Scientist: What surface of the target does this minibinder cover?

Colleague: The target is a bacterial acyl-CoA thioesterase. The site takes in the edge of a beta sheet, a neighbouring helix and the surrounding loops, and reaches a helix near the end of the chain. Every structure and outcome here is computed rather than measured, with effects on binding inferred from models of the complex.

Scientist: The target sequence is: MNNTSHLVKNEDLNHHGTLYAGRMADWFIEACFIEANLHFSNPENIVCLKIHGLKFSAPAKKGNIVHIRTMFAYTGKTSIMIYGKAFKGSNPCNVMVDGFVTFVSVDKKGNKMPHNIVFTPKSDEENIIHKKAIRLRKSELKLKQML

The starting binder, 77 residues long, is: DYDYDSYAVVFEVDGKIYEVDLGKMNKLTEKELKKIREILGMSEEEIKELKSLAKKKKNYSKAFELLLVAYLEKVDN

Here is the predicted structure of the unmutated complex.
């Protein structure tokens, strides 16, 4: 579980005085990648395959401090799913955006390979997120709508 | 195992789940493209740019960013 924090500055704002969507996207994805990658101390790589369950709840403004909390949500044979939540200030209820990012372990040639990382939820929060990840997988398989 | 091999954004709008898969972007019908525009608030020009970027994998990160930015801007309203 990791936390990253960013001060929203003038250069981070769009025309409406809120945090630029591209900056928020970069911060969110990088935070999830760091969480997943901390388990790969050897030369093996992970790559982002999918962002899903993504939900926007509120913007940020100049002077806000954006915190991005990340944790493992699920592990498969080759996959690692990370849950990320971005929120404002000291109250985690001030959610900006949250979602799940799936990474896969790859060898030097870029082929998927098994990793030996096993995530077992231990805290109440981890159990809640793990259960959400399982439900998300099932619902996405059943309710997927191509545009 | 939950191993997707597509570069996609899956998002929720009004309680419904949608997926935009870059690998299929240039195979979509006009009806499907119109739905993407309506759901994400994207212009015809943005859709043309997305389709152009999706023709080559080297441009997928830019195409992914365009989709994600469109989603965040849509839901920021």
């Amino acid at each position: 579980m990791n936390n990253t924090s960013h001060l929203v500055k003038n250069e981070d704002l769009n025309h409406h005085g809120t945090l630029y969507a591209g900056r928020m996207a970069d911060w969110f994805i990088e935070a999830c990648f760091i969480e997943a990658n901390l388990h790969f101390s050897n030369p093996e790589n992970i790559v982002c395959l999918k962002i899903h369950g993504l939900k926007f709840s509120a913007p940020a403004k100049k002077g806000n401090i954006v915190h991005i909390r990340t944790m493992f949500a699920y592990t498969g044979k080759t996959s690692i799913m990370i849950y990320g939540k971005a929120f404002k200030g000291s109250n985690p209820c001030n959610v900006m955006v949250d979602g799940f990012v799936t990474f896969v372990s790859v060898d030097k040639k870029g082929n998927k390979m098994p990793h030996n990382i096993v995530f077992t939820p231990k805290s109440d929060e981890e159990n809640i997120i793990h259960k959400k990840a399982i439900r998300l997988r099932k619902s996405e398989l059943k309710l997927k709508q191509m545009l | 195992d939950y191993d997707y091999d597509s570069y996609a954004v899956v998002f929720e709008v009004d309680g419904k789940i949608y997926e935009v898969d870059l690998g299929k972007m240039n195979k979509l019908t006009e009806k499907e493209l119109k739905k993407i525009r309506e759901i994400l608030g994207m212009s015809e020009e943005e859709i043309k740019e997305l389709k152009s970027l999706a023709k080559k994998k080297k441009n997928y990160s830019k195409a992914f960013e365009l989709l994600l930015v469109a989603y965040l801007e849509k839901v920021d309203n």

What happens on changing binder aspartate 76 to glutamine, at the end of the fourth helix?

Colleague: The modelled interaction gets much stronger, and this becomes the parent sequence. The starting binder cannot be placed reliably, whereas this variant settles with Gln76 against target Phe56. An uncharged side chain plausibly suits that aromatic neighbour better than a carboxylate, which is costly to remove from water.

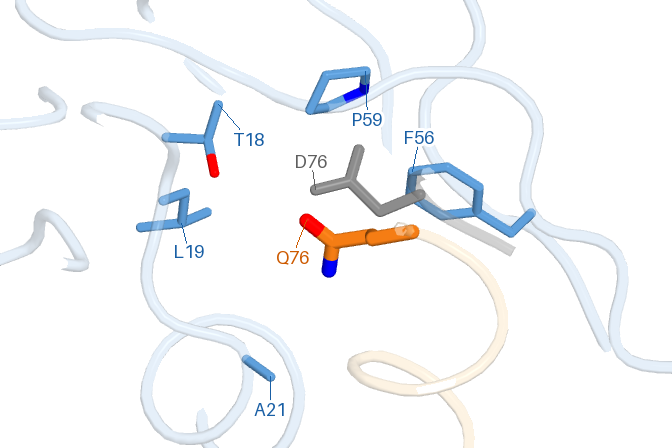
Aspartate 76 to glutamine, with the old side chain gray, the new one orange, and target residues including Thr18, Ala21 and Phe56 blue. Throughout, dashed lines are the polar contacts of just the one model drawn; the text follows the consensus of the predictions, so the two can differ.

Scientist: What about valine 69 to phenylalanine, in the same helix?

Colleague: It is predicted to be strongly deleterious, so valine stays. Binder Val69 rests against Ala21 and Gly22 of the target helix, and with phenylalanine the binder has no dependable placement. Such small target residues let the helices approach closely, probably leaving too little room for a rigid ring.

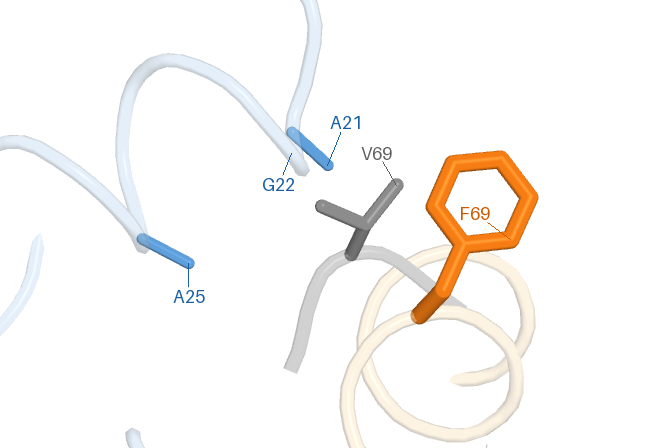
Valine 69 to phenylalanine, beside target Ala21, Gly22 and Ala25.

Scientist: And serine 61 to leucine, earlier in that helix?

Colleague: The replacement is predicted to be neutral and is not kept. Ser61 has no consistent partner, and leucine only grazes target Ile29 and Cys48, perhaps burying too little surface to matter. Elsewhere, binder Asp1 picks up contacts with target Gly76 and Lys77, while binder Asp5 loses a salt bridge to target Lys144.

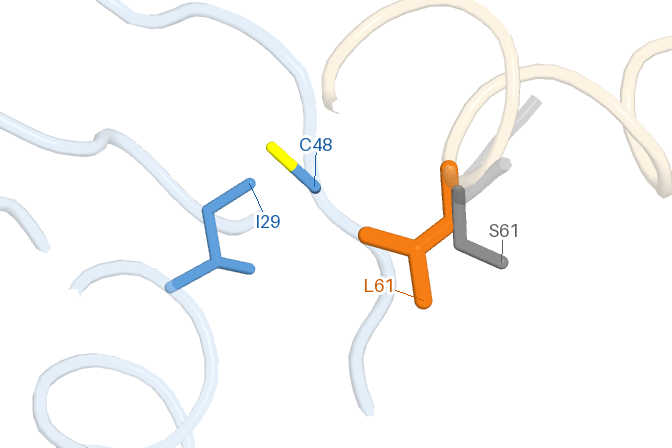
Serine 61 to leucine, with target Ile29 and Cys48.

Scientist: How does tyrosine 2 to glutamine fare together with valine 9 to arginine?

Colleague: The pair underperforms badly in silico and is dropped. In the parent sequence, Tyr2 of the opening loop just brushes target Arg137, while Val9 in the first strand lies against target Ile51. The variant finds no reliable position. Putting a charge against isoleucine is the likelier problem, but this trial does not separate the replacements.

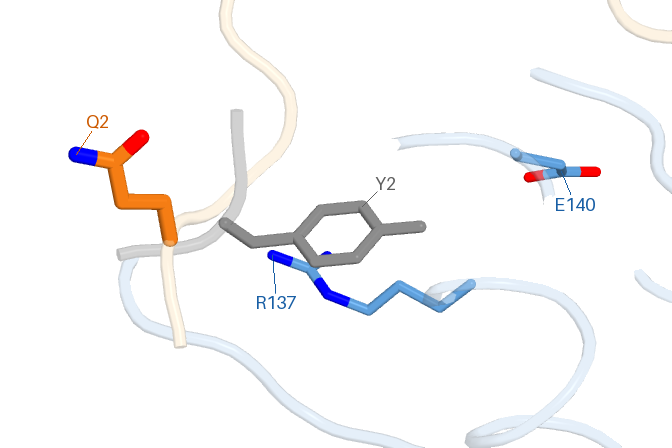
Tyrosine 2 to glutamine, near target Arg137 and Glu140.

Scientist: What does tyrosine 7 to arginine do in the opening loop?

Colleague: The modelled interaction gets weaker, so tyrosine remains. Tyr7 lies across target Cys48 and Leu49, whereas arginine keeps only Leu49. Binder Tyr4 also loses its packing against target His52 and Thr102 and its hydrogen bond to Glu140. The ring at position 7 may both cover a nonpolar patch and steady the loop.

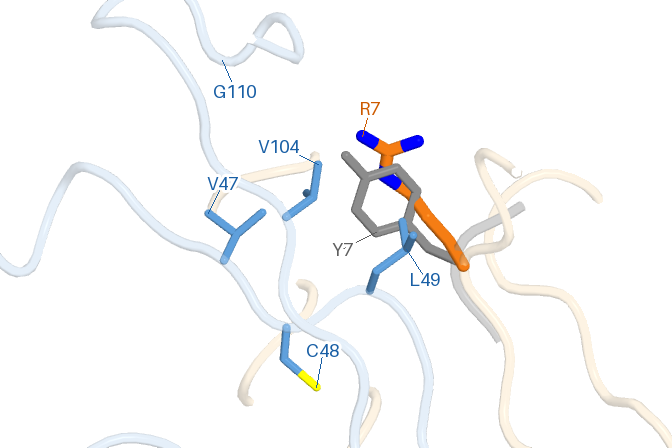
Tyrosine 7 to arginine, with target Val47, Cys48, Leu49 and Val104.

Scientist: And tyrosine 7 to tryptophan?

Colleague: That is predicted to be deleterious too, and is set aside. Tryptophan keeps target Leu49 and reaches Val47 and Val104, but gives up Cys48, and the salt bridge from binder Asp5 to target Lys144 disappears. Being aromatic is apparently not enough, and the ring's shape may matter.

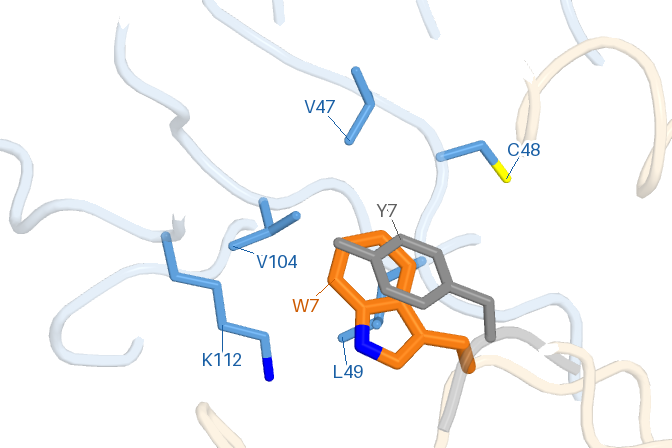
Tyrosine 7 to tryptophan, among target Val47, Cys48, Leu49 and Val104.

Scientist: Back in the fourth helix, what comes of valine 69 to lysine with valine 75 to isoleucine?

Colleague: This variant greatly underperforms the parent sequence in silico, and neither replacement is kept. Position 69 still meets target Ala21 and Gly22, and position 75 still meets Phe56, so the local contacts don't explain it. Farther off, binder Tyr4 loses target Lys50, His52 and Glu140, although binder Asp1 gains Gly76 and Lys77. Lysine may be awkward between close helices, but its effect is not isolated.

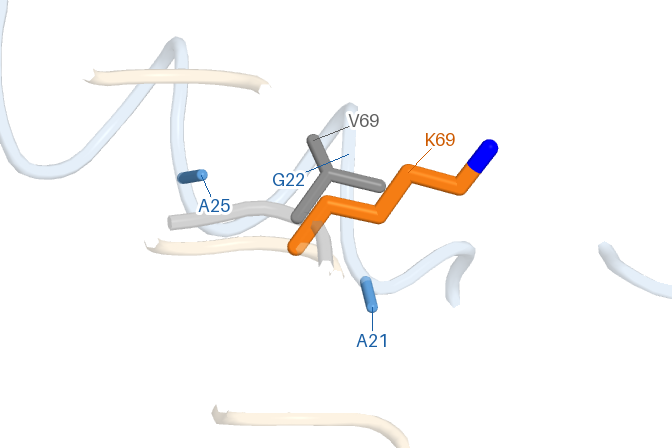
Valine 69 to lysine, facing target Ala21, Gly22 and Ala25.

Scientist: What is the prediction for tyrosine 7 to methionine?

Colleague: A much weaker modelled interaction, so the parent sequence stands. Methionine holds target Leu49 but not Cys48, and the binder shifts. Its Leu72 gains target Phe56, while its Tyr4 comes away from Lys50, His52 and Thr102. A flexible hydrophobic chain seems unable to support the loop as tyrosine does.

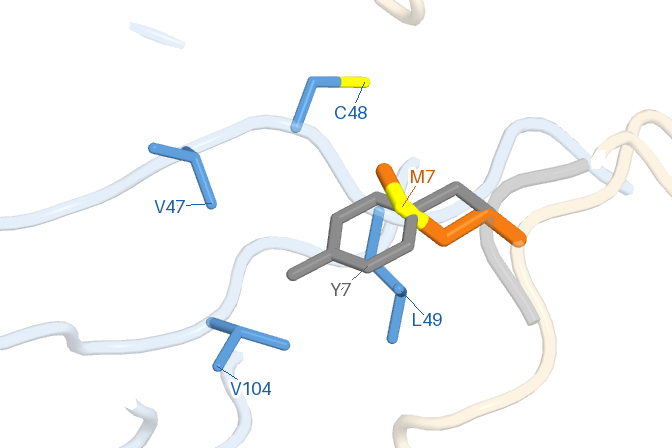
Tyrosine 7 to methionine, with target Val47, Cys48, Leu49 and Val104.

Scientist: Suppose the fourth helix takes phenylalanine 64 to aspartate and glutamate 65 to tyrosine.

Colleague: Together they are predicted to be highly deleterious and are discarded. Phe64 lies along the target strand from Cys48 to Ile51, while Glu65 sits near the like charge of target Asp26. After the change, no trustworthy arrangement emerges. Swapping a well-packed ring for a carboxylate could outweigh any relief of repulsion, though the individual effects are unknown.

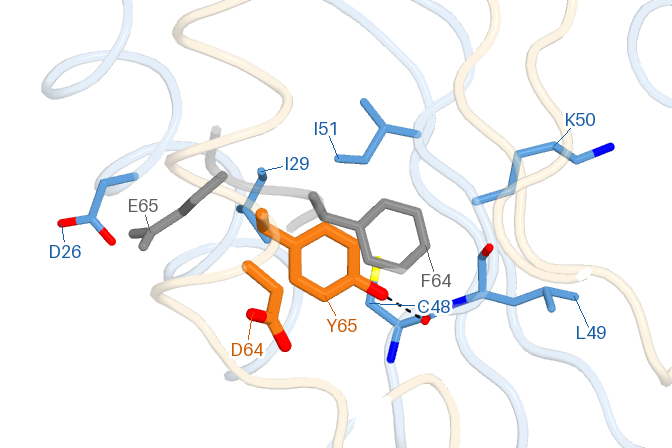
Phenylalanine 64 to aspartate and glutamate 65 to tyrosine, with target Asp26, Ile29 and Cys48 through Ile51.

Scientist: How about leucine 68 to tryptophan, a turn farther along?

Colleague: It underperforms by a wide margin in silico, and leucine stays. Leu68 fits among target Ala25, Ile29 and Leu54. Tryptophan trades Ile29 for Phe28 and Ile51, while binder Leu72 loses target Ala25 and binder Glu73 loses Ala21. Despite new contacts from binder Asp1 and Val10, the bulky ring probably levers the helices apart.

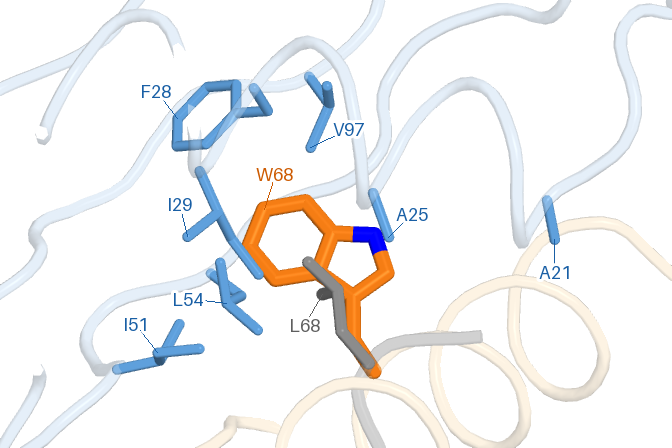
Leucine 68 to tryptophan, among target Ala25, Phe28, Ile29, Ile51 and Leu54.

Scientist: And phenylalanine 64 to isoleucine?

Colleague: The modelled interaction is essentially unchanged, and the parent sequence is retained. Isoleucine keeps target Cys48, Leu49 and Ile51 but not Lys50. Meanwhile binder Tyr4, Ala8 and Leu68 gain contacts with target Met81, Lys50 and Ile51, respectively. This suggests that position 64 can do without a ring if it stays hydrophobic.

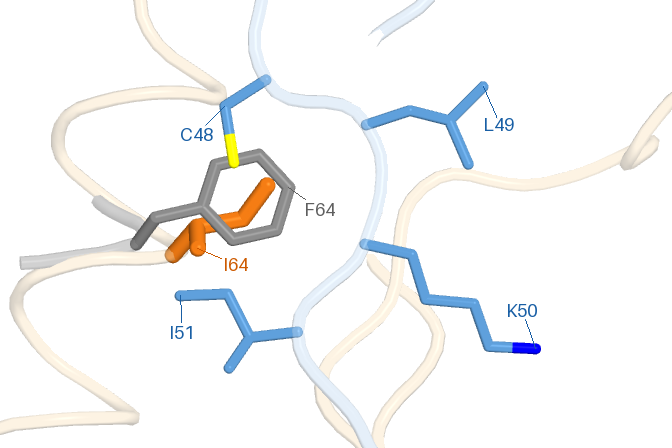
Phenylalanine 64 to isoleucine, along target Cys48, Leu49, Lys50 and Ile51.

Scientist: What follows from glutamate 65 to lysine?

Colleague: It is predicted to be beneficial and enters the parent sequence. Where glutamate puts a negative charge near target Asp26, lysine forms a salt bridge with it and lies against both Asp26 and Gly22. Binder Tyr7 also reaches target Val104. Turning repulsion into attraction is the simplest explanation.

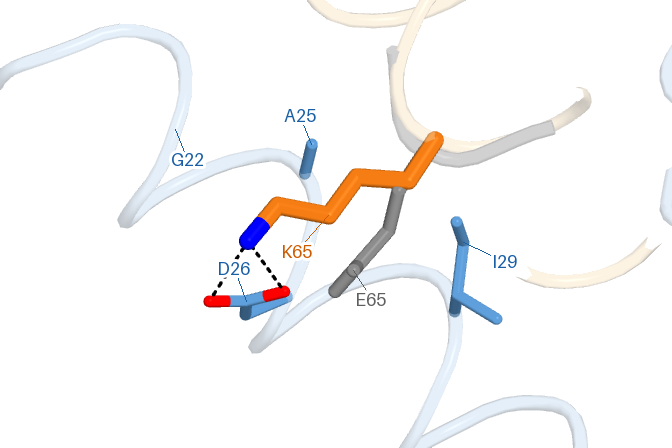
Glutamate 65 to lysine, with target Gly22, Ala25, Asp26 and Ile29.

Scientist: On this parent sequence, what does serine 61 to leucine do?

Colleague: Here the modelled interaction gets weaker, so this variant is left behind. Unlike serine, leucine again skims target Ile29 and Cys48. Binder Val10 gains a backbone hydrogen bond to target Gly53, and binder Glu19 a salt bridge to Lys50, but binder Tyr7 loses Val104 and Phe64 loses Lys50. Leucine may disturb nearby packing, though these mixed changes give no clear cause.

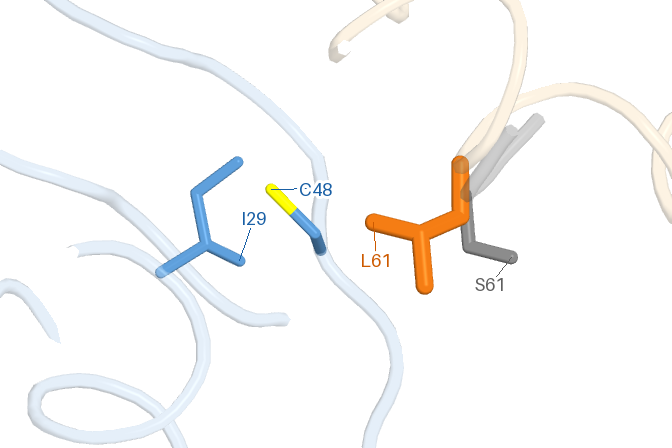
Serine 61 to leucine, beside target Ile29 and Cys48.

Scientist: And serine 61 to leucine combined with phenylalanine 64 to methionine?

Colleague: The combination outperforms the parent sequence in silico, and both replacements carry forward. Leu61 now sits properly against target Cys48, and Met64 keeps Cys48, Leu49 and Ile51 while releasing Lys50. Binder Tyr7 gains contact with Cys48, and binder Lys65 moves its packing from target Asp26 to Ile29, retaining the salt bridge. Since leucine alone is unfavourable on the same parent, flexible methionine may make room for it. Methionine is never tried alone, however, so their cooperation is an inference.

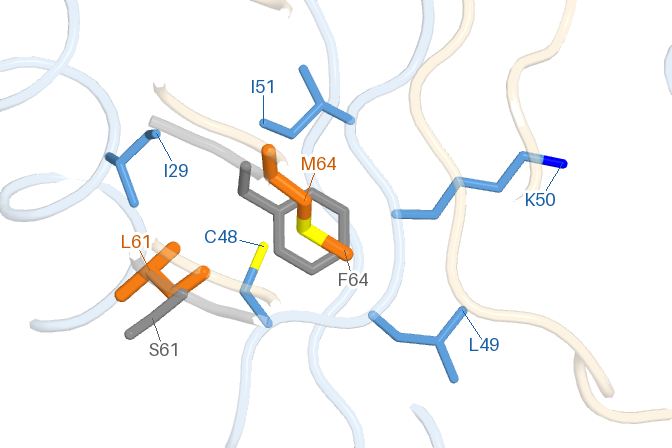
Serine 61 to leucine and phenylalanine 64 to methionine, with target Ile29 and Cys48 through Ile51.

Scientist: In the first strand, what about alanine 8 to tyrosine?

Colleague: That replacement is predicted to be severely deleterious, and alanine is kept. Ala8 makes backbone hydrogen bonds with target Leu49 and Ile51 and touches Lys50. Tyrosine preserves all of this and adds packing and a hydrogen bond with target Lys144. The contacts don't account for the decline, a reminder that extra contacts need not improve a design.

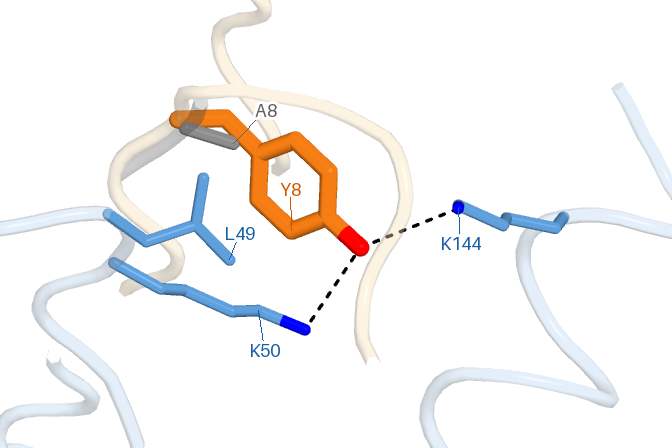
Alanine 8 to tyrosine, near target Leu49, Lys50 and Lys144.

Scientist: How does glutamine 76 to alanine compare?

Colleague: It comes out neutral in the predictions, so glutamine stays. Alanine still touches target Phe56, and binder Tyr2 gains target Leu141. The amide thus seems dispensable, which suggests that glutamine's large advantage over aspartate comes mainly from removing the acidic side chain.

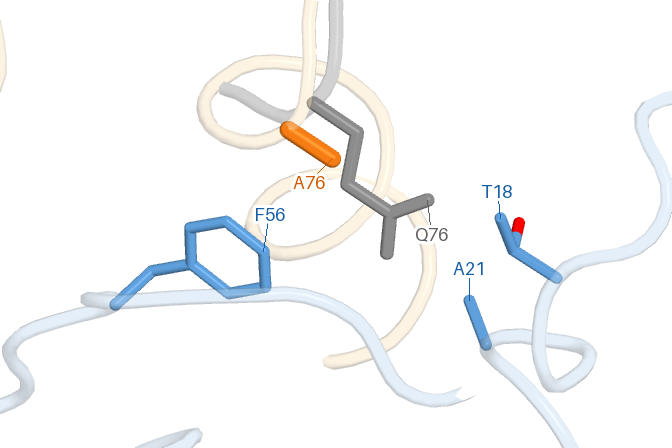
Glutamine 76 to alanine, with target Thr18, Ala21 and Phe56.

Scientist: What happens with aspartate 5 to glutamate and tyrosine 7 to aspartate, both in the opening loop?

Colleague: They underperform in silico and are not adopted. Position 5 has only glancing contact with target Lys112 either way. Tyr7 covers target Cys48, Leu49 and Val104, but aspartate retains only Leu49, and binder Tyr4 loses Leu49, Lys50 and His52. New hydrogen bonds from binder Tyr71 and Gln76 to the target's Phe56 backbone and Thr18 apparently don't compensate. Losing tyrosine is the likelier cause, given the other trials at position 7, though this trial cannot prove it.

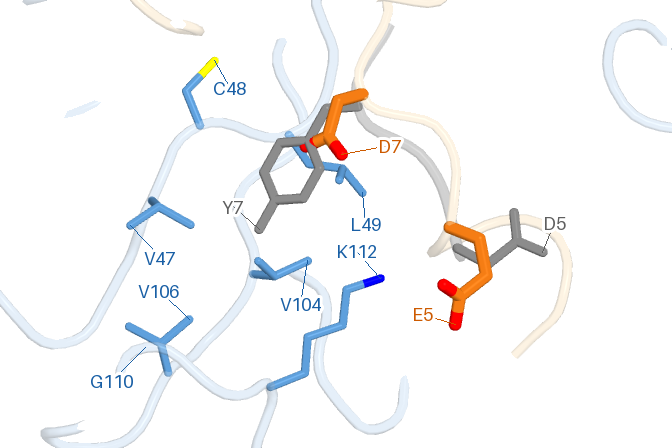
Aspartate 5 to glutamate and tyrosine 7 to aspartate, with target Cys48, Leu49, Val104 and Lys112.

Scientist: Which design ranks highest overall?

Colleague: The one combining serine 61 to leucine, phenylalanine 64 to methionine, glutamate 65 to lysine and aspartate 76 to glutamine. It far outperforms the start in silico, and its interface is predicted with confidence.

Its sequence is: DYDYDSYAVVFEVDGKIYEVDLGKMNKLTEKELKKIREILGMSEEEIKELKSLAKKKKNYLKAMKLLLVAYLEKVQN

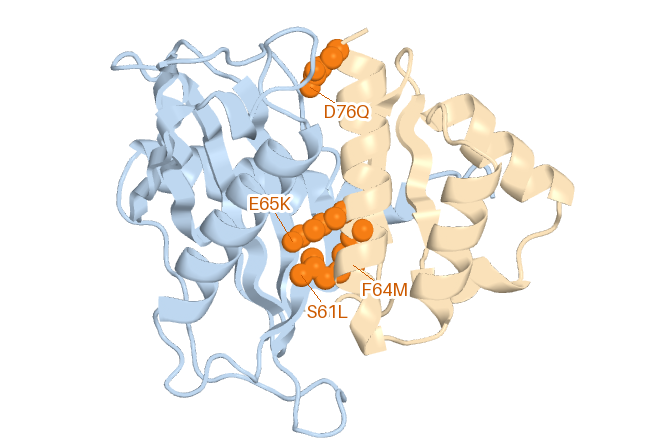
The whole final complex, with the target pale blue, the binder pale orange and side chains that differ from the start as orange spheres.

Scientist: So what does this target want from a binder?

Colleague: The predictions favor a strand that extends the target's sheet, with binder Ala8 and Val10 hydrogen bonding to the backbone of target Leu49, Ile51 and Gly53. They prefer small alanine over tyrosine at position 8, and probably a nonpolar side chain at 9. In the preceding loop, Tyr7 beats every alternative tried, and Tyr4 spreads across the target's sheet and hydrogen bonds to its Glu140. Several poorer variants lose part of that Tyr4 packing.

Along the binder's fourth helix, the models favor a hydrophobic residue at 64, best as methionine with leucine at 61, and a positive charge at 65 facing target Asp26. They favor modestly sized aliphatic residues at 68 and 69 against the target helix, and an uncharged residue at 76 beside target Phe56. They argue against large rings at 8, 68 and 69, acidic side chains at 65 and 76 and, less certainly because the replacements come in pairs, charges at 9, 64 and 69.